Engineer: The target is a bacterial HPr family phosphocarrier protein: MKAKGQFTIKNELGLHFRAAAMVVRTLADFRAKVSISNGSTVADARSVLDLMTLAAAPGTKVTVEAEGDDAREAVEALGALIDRNFAE

The starting binder is a nanobody, numbered sequentially along its chain: QVQLVETGGGLVQAGGSLRLSCAASGRDFEVYIMAWFRQAPGTEREFVALIDSDGDTDYADSVKGRFVISRDNDKNMAYLQMNSLKSEDTAIYYCGAPRYYYEDLIRRRDEYKYWGQGTQVTVSS

Predicted complex (target, then binder):
């Protein structure tokens, strides 16, 4: 079962190294397979290097997709992280 | 939090047209799926149409070819243009938006967290 959510990146540095590490850390509590897309590039959300290939600057719309038993919860957790600007 | 307000309902003759509007307030309208549902007396709220953040649309079979959903992200509005109206289109129309959703379940009312108050559309013969 695939869960989905869309969000705007709004923190000043975008999806830079620390923000990507927080995504990976957040997903440590979940088992779902999670990806993040900027519309043209799809990144494995458990890989900091993959996430950085998105080059998601402030204003970038991203889609979070998850598959697994905790997929909706994983999307919700990442949405909350993005909505609070990666605690920046 | 998103707040939704529908307008544009009214009485219209069969074969006529009507445009519904959904005004959204809150952050990040451009990333939401916007959908219209409708509910006739004694029935469950049923899916009519949706438009995603990329502008891609989906329609219930009963309205396809007659209804057109659109959005204006600059004005935080979604619209439902209803053409060739029939008596079976009579219902309260609701706009809705999900927060997080299962893609295969996006036509289900239970995937939608935010709803407007509804606007009545009555099609007379």
């Amino acid at each position: 079962m695939k869960a989905k959510g869309q969000f705007t990146i709004k923190n000043e540095l975008g999806l830079h190294f620390r923000a990507a590490a927080m995504v990976v850390r957040t997903l440590a509590d979940f088992r779902a397979k999670v990806s993040i897309s900027n519309g043209s590039t799809v990144a494995d959300a458990r890989s900091v290097l993959d996430l950085m290939t998105l080059a998601a600057a402030p204003g970038t719309k991203v889609t979070v997709e998850a598959e697994g038993d905790d997929a909706r919860e994983a999307v919700e957790a990442l949405g909350a992280l993005i909505d609070r600007n990666f605690a920046e | 939090q998103v707040q939704l307000v529908e307008t544009g309902g009214g009485l219209v003759q069969a074969g006529g047209s009507l445009r519904l509007s959904c005004a959204a307030s809150g952050r990040d309208f451009e990333v939401y799926i916007m959908a219209w549902f409708r509910q006739a007396p004694g029935t469950e709220r049923e899916f009519v149409a949706l438009i995603d953040s990329d502008g891609d649309t989906d329609y219930a079979d009963s309205v396809k070819g007659r209804f057109v959903i659109s959005r204006d992200n600059d004005k935080n509005m979604a619209y439902l243009q209803m053409n060739s109206l029939k008596s079976e289109d009579t219902a309260i129309y609701y706009c809705g938006a999900p927060r997080y959703y299962y893609e295969d379940l996006i036509r289900r009312r239970d995937e939608y967290k935010y709803w407007g108050q509804g606007t009545q559309v009555t099609v007379s013969s």

How does it sit?

Analyst: Its CDR3 loop pairs backbone to backbone with a target strand at Lys2 and Lys4, and reaches the helix carrying Arg72, Val75 and Glu76. CDR1 and CDR2 meet target Gln6, Phe7, Lys10 and Lys61. All structures and outcomes here are computed, not measured.

Engineer: Call the best design so far the parent. Where does Tyr102Trp with Asp110Glu, both in CDR3, land relative to it?

Analyst: Above it in the predictions, so this becomes the parent. Trp102 keeps the tyrosine's contacts with target Met1, Lys2, Ala3 and Arg72, and its larger ring also reaches Ala71. Binder position 110 makes no lasting contact either way. The added packing may help, but neither swap is tested alone.

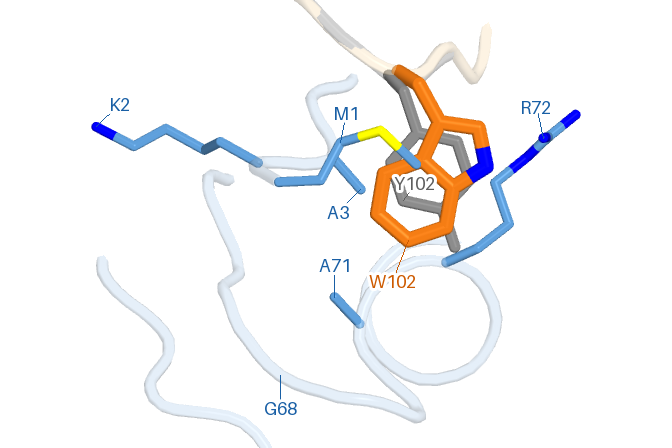
Tyr102Trp, with the old side chain gray, the new one orange, and target residues including Met1, Ala71 and Arg72 blue. The close-ups each come from a single predicted structure, whose polar contacts are dashed; a bond that most other predictions lack is treated as absent in the text.

Engineer: Which binds more tightly, the parent or a design with Tyr100Trp and Leu105Asn in CDR3?

Analyst: The parent, by a wide predicted margin. Its Tyr100 rests against target Phe7 and Glu76, and its Leu105 against Met1. The variant cannot be placed reliably, so crowding by tryptophan is only a guess.

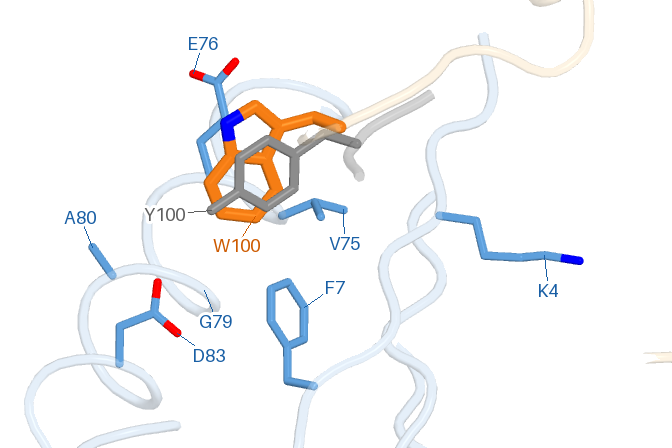
Tyr100Trp, shown with target Phe7, Val75 and Glu76.

Engineer: Were the binder to carry Ser53Thr in CDR2 and Tyr100Ile, how would it fare?

Analyst: Likely far better, and both swaps carry forward. Thr53 keeps serine's hydrogen bonds to target Gln6 and Lys61 and adds packing against Gln6. Ile100 retains target Phe7 and Glu76, adding Val75 and a backbone hydrogen bond to Arg72. A compact aliphatic group may fit better between strand and helix.

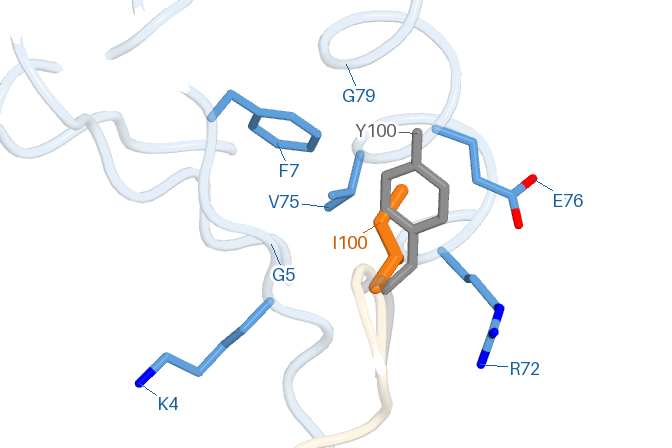
Tyr100Ile, shown with target Phe7, Arg72, Val75 and Glu76.

Engineer: Where does Ile100Tyr with Arg108Ser, also in CDR3, land?

Analyst: Far below the parent, as modelled. Tyr100 touches the same target residues as isoleucine, and binder position 108 has no stable contact before or after. The contacts do not explain this drop.

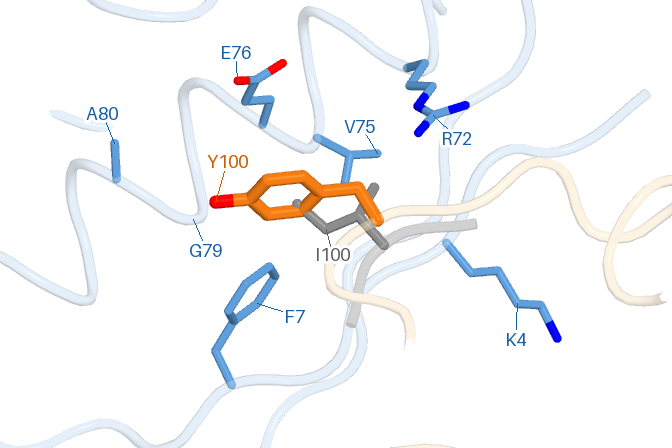
Ile100Tyr, with target Phe7, Val75 and Glu76 in view.

Engineer: Compare the CDR3 pair Arg99Tyr and Glu103Asp with the parent. Which binds more tightly?

Analyst: The parent is predicted to, by far. Its Arg99 forms a salt bridge with target Asp83, lies against Phe7 and hydrogen-bonds to the Gln6 backbone; tyrosine keeps none of this. The shorter Asp103 loses glutamate's salt bridge to target Lys4 and backbone pairing with Lys2. Either loss could matter, and a new contact from binder Glu30 to target Lys61 apparently cannot compensate.

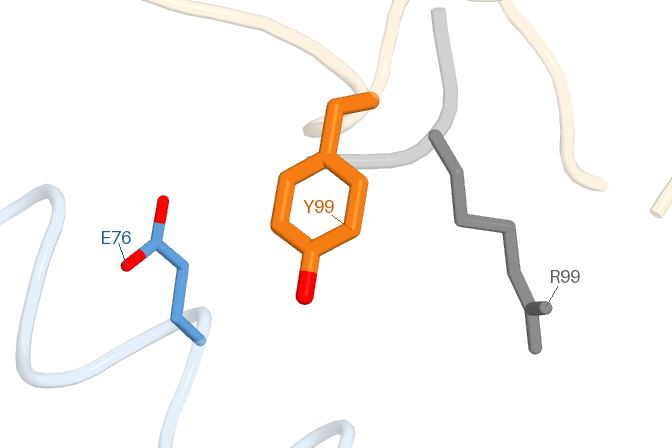
Arg99Tyr and target Glu76, with the old binder laid onto the new pose.

Engineer: How would Trp102Leu with Glu111Gln in CDR3 fare?

Analyst: Likely worse. Of tryptophan's target partners, Leu102 keeps only Met1 and Ala3, while neutral Gln111 trades a salt bridge with target Arg72 for a hydrogen bond. Binder Leu105 also leaves target Met1. The cost cannot be assigned to one swap.

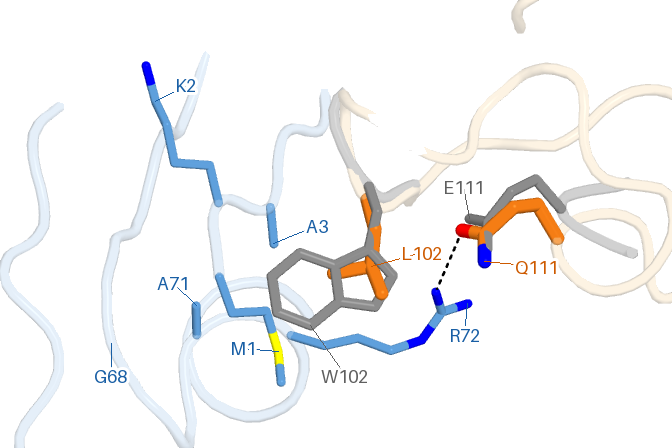
Trp102Leu and Glu111Gln, shown with target Met1, Ala3 and Arg72.

Engineer: Where does Tyr101Trp, alone in CDR3, land?

Analyst: Below the parent, by prediction. Trp101 preserves the backbone pairing and packing with target Lys4 and even adds contact with Gln6. The contacts give no clear reason for the decline, but they show that touching more need not improve a design.

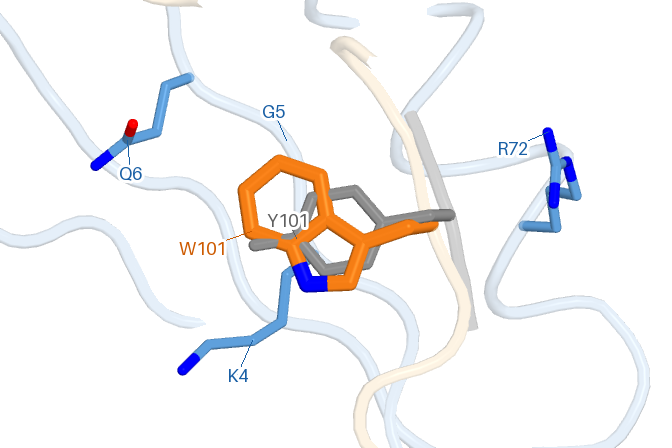
Tyr101Trp, shown with target Lys4, Gly5 and Gln6.

Engineer: Which holds the target more tightly, the parent or Val31Leu in CDR1 with Trp102Phe?

Analyst: Neither; their predicted binding looks equivalent. Leu31 covers target Gln6, Phe7 and Lys61 as valine does, and Phe102 gives up only target Ala71. These conservative swaps seem tolerated together, and the parent stays.

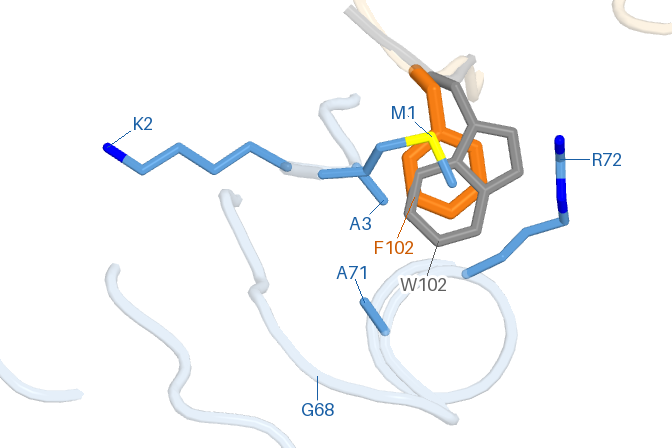
Trp102Phe, with target Met1, Ala71 and Arg72 in view.

Engineer: Suppose the binder carries Val31Ala and Ile100Tyr. How does it fare?

Analyst: Likely far worse, with no dependable pose. Alanine trims a side chain that meets target Gln6, Phe7 and Lys61, while tyrosine puts bulk back beside the helix. Both designs restoring Tyr100 fall sharply, which casts suspicion on it, though each has a second swap.

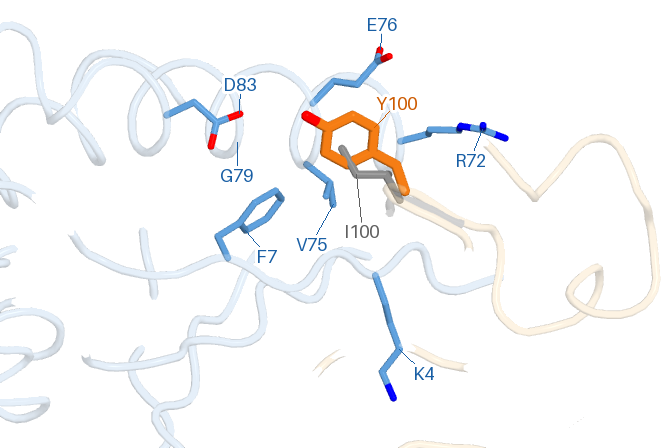
Ile100Tyr, shown with target Phe7, Arg72 and Val75.

Engineer: Where does Trp102Asn with Glu103Arg land?

Analyst: On par in the predictions, so the parent stays. Asn102 exchanges broad packing for contact with target Lys2 and a hydrogen bond to its backbone. Arg103 loses glutamate's hold on target Lys2 and Lys4, but binder Asp104 gains a salt bridge to Lys2. The new polar contacts may offset the losses.

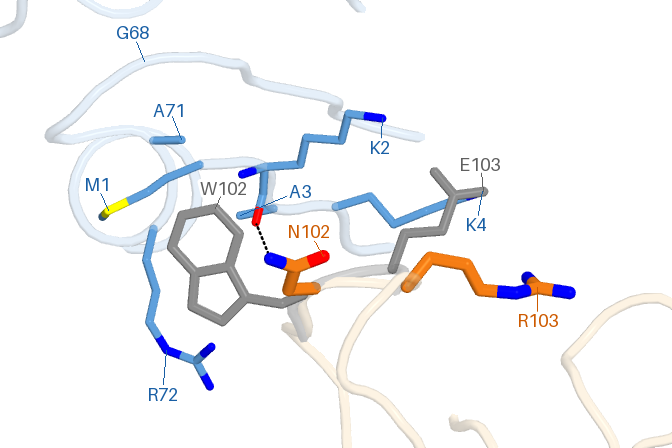
Trp102Asn and Glu103Arg, shown with target Lys2, Ala3 and Lys4.

Engineer: Between Ile100Val and the parent, which binds more tightly?

Analyst: The valine design is predicted to, and it becomes the parent. One carbon smaller, Val100 lets go of target Phe7 but keeps Val75, Glu76 and the backbone hydrogen bond to Arg72. Target Gln6 now hydrogen-bonds to binder Tyr101 instead of Thr53. This single swap earns the credit, perhaps by letting the loop settle more comfortably.

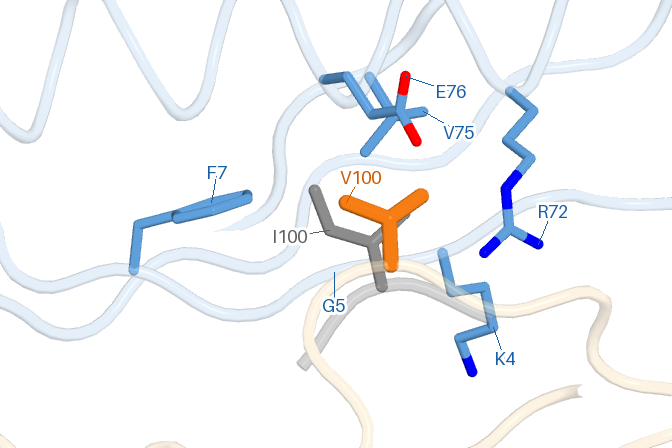
Ile100Val, shown with target Phe7, Arg72, Val75 and Glu76.

Engineer: How would a design with Arg99Leu and Tyr101Gln fare?

Analyst: Likely far worse. Leucine cannot replace arginine's salt bridge to target Asp83, and glutamine removes the ring lying against target Lys4. No trustworthy pose emerges, so these explanations are inferred from the parent's contacts.

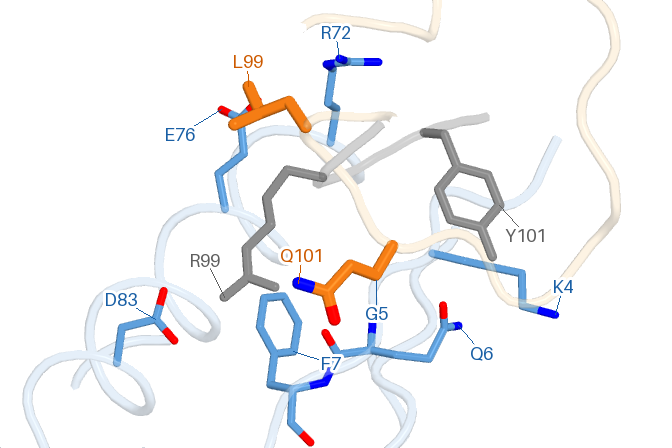
Tyr101Gln and Arg99Leu laid onto the earlier design's pose, with target Lys4, Gln6, Phe7 and Asp83.

Engineer: Where does Val31Glu with Leu105Ile land?

Analyst: Level with the parent, as computed, and neither is kept. Glu31 retains target Gln6 and Phe7, leaves Lys61 and hydrogen-bonds to the Thr8 backbone, though repulsion from nearby Asp83 may cancel that gain. Binder Leu105 only grazes target Met1, so isoleucine loses little by making no regular contact.

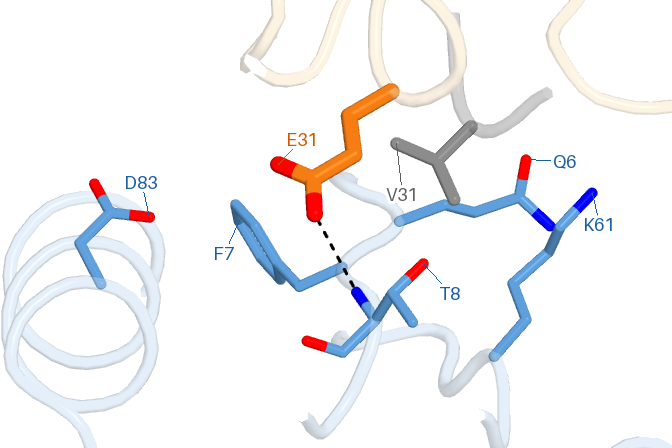
Val31Glu, shown with target Gln6, Phe7, Thr8 and Asp83.

Engineer: Compare Tyr101Lys plus Glu103Asp with the parent. Which is tighter?

Analyst: The parent, by a large predicted margin. Its Tyr101 and Glu103 both lie against target Lys4 and pair with that strand's backbone. Lys101 could bring charge repulsion, and Asp103 may be too short for the salt bridge, but the variant's placement is too uncertain to tell.

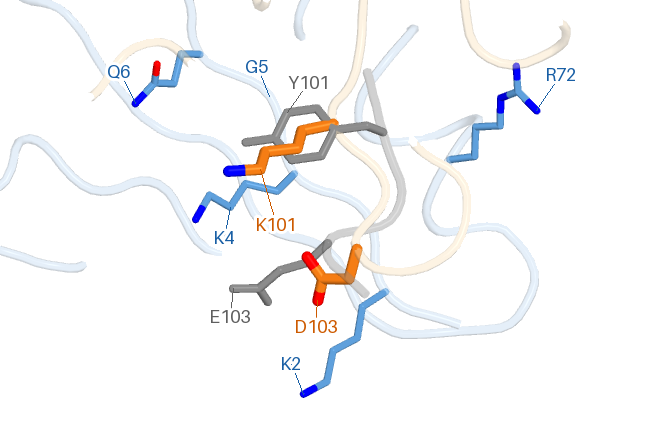
Tyr101Lys and Glu103Asp, shown with target Lys2, Lys4 and Gln6.

Engineer: Were the binder to carry Thr53Ser and Trp102Val, how would it do?

Analyst: Likely worse. Ser53 loses threonine's contact with target Gln6, and Val102 reaches only target Met1 and Arg72. Hydrogen bonds from binder Arg99, Val100 and Tyr101 also disappear, suggesting that the disturbance spreads along CDR3.

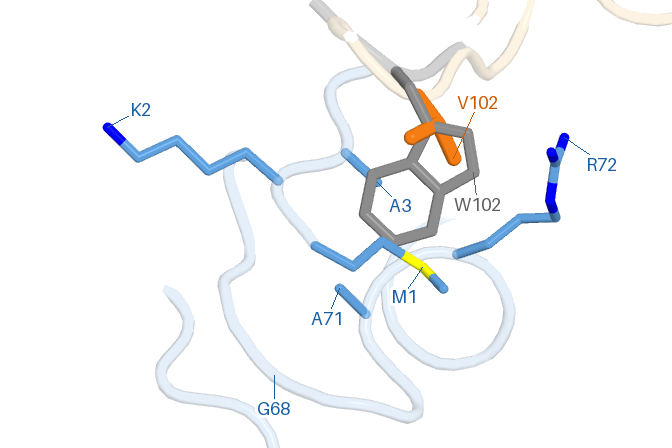
Trp102Val, with target Met1, Lys2 and Arg72 in view.

Engineer: Where does Asp28Arg in CDR1, with Thr53Val, land?

Analyst: Below the parent, as modelled. Asp28 rests on target Thr8 and forms a salt bridge with Lys10, whereas arginine merely brushes Lys10 and Asp83. Val53, threonine's shape without the hydroxyl, hardly meets target Gln6, and two hydrogen bonds to that residue vanish elsewhere. Either swap could be responsible.

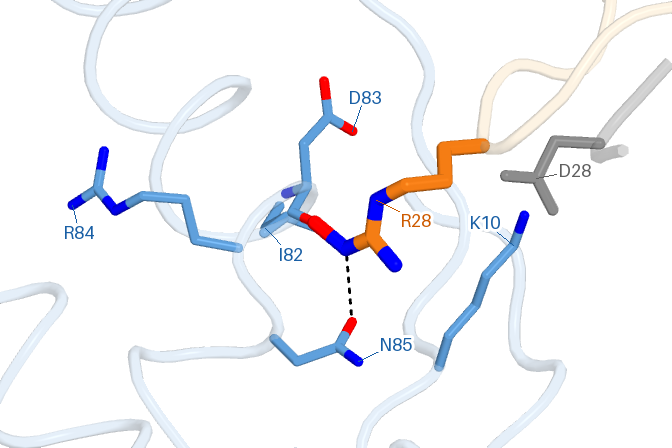
Asp28Arg with target Lys10 and Asp83, the old binder laid onto the new pose.

Engineer: Which binds more tightly, the parent or the CDR1 pair Asp28Pro and Glu30Trp?

Analyst: Neither, by prediction, so the parent stands. Pro28 gives up the salt bridge to target Lys10, while Trp30 turns a glancing contact into packing against target Gln6, Lys61 and Val62. Binder Val31 and Thr53 lose packing as Tyr32 gains some, so the changes may balance.

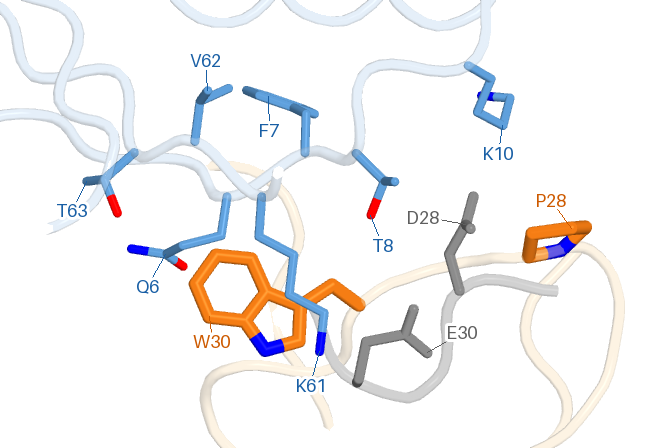
Glu30Trp and Asp28Pro, shown with target Gln6, Lys10, Lys61 and Val62.

Engineer: How would Val31Glu with Trp102Asp fare?

Analyst: Likely better, and it becomes the parent. Glu31 again hydrogen-bonds to the target's Thr8 backbone. Asp102 touches only target Lys2, which gains a salt bridge from binder Asp104 but loses its backbone pairing with binder Glu103. An acidic loop may suit this lysine-bearing strand. Glu31's earlier tie hints that Asp102 matters, but neither swap is isolated.

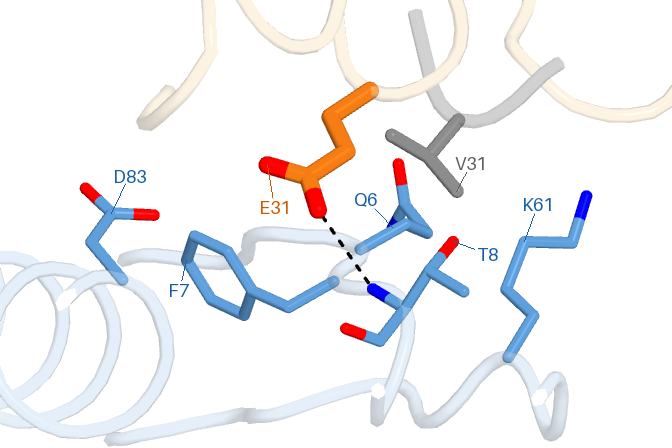
Val31Glu, with target Phe7, Thr8 and Asp83 in view.

Engineer: Where does Thr53Ile with Tyr101Phe land?

Analyst: Below the parent in the predictions. Ile53 touches target Gln6 but loses threonine's hydrogen bonds to Gln6 and Lys61. Phe101 keeps the backbone pairing with target Lys4, yet loses its packing there and the hydrogen bond to Gln6. Each swap removes a hydroxyl, which this polar patch may favor.

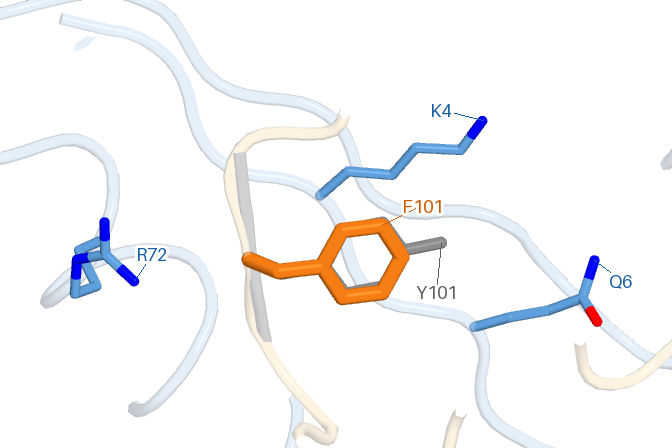
Tyr101Phe, shown with target Lys4, Gln6 and Arg72.

Engineer: Which design is best overall?

Analyst: The one carrying Val31Glu, Ser53Thr, Tyr100Val, Tyr102Asp and Asp110Glu. It is predicted to be far better than the start, with a confidently modelled interface. Its sequence is: QVQLVETGGGLVQAGGSLRLSCAASGRDFEEYIMAWFRQAPGTEREFVALIDTDGDTDYADSVKGRFVISRDNDKNMAYLQMNSLKSEDTAIYYCGAPRVYDEDLIRRREEYKYWGQGTQVTVSS

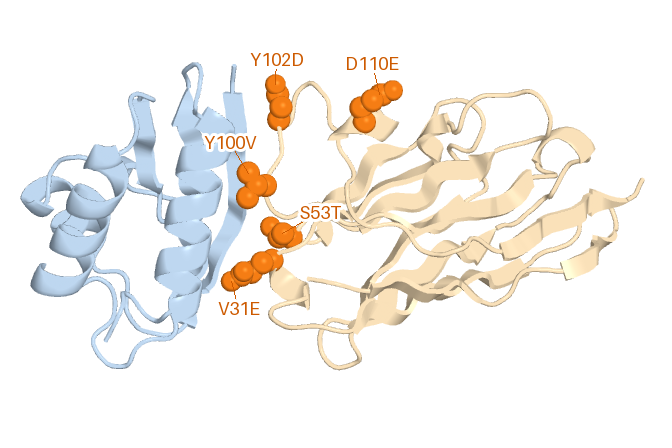
The whole final complex, with the target pale blue, the binder pale orange and side chains that differ from the start as orange spheres.

Engineer: What does this target want from a binder?

Analyst: The predictions favor a small branched hydrophobic residue at binder position 100, against target Val75 and Glu76, and tyrosine at 101, along target Lys4 and Gln6. Single swaps support valine over isoleucine and tyrosine over tryptophan there. Paired swaps suggest keeping binder Arg99 for target Asp83, Thr53 for Gln6, and perhaps Glu111 for Arg72.

Around that core, the favored design sets acidic side chains against target Lys2, Lys4, Lys10 and Lys61, though individual salt bridges can be traded. Binder position 102 accepts aromatic or small polar residues, and 31 accepts valine, leucine or glutamate. The predictions discourage large rings at 100, replacing Arg99 or Tyr101, aliphatic residues at 53 or 102, and aspartate at 103, with the caution that most of this evidence comes from swaps made in pairs.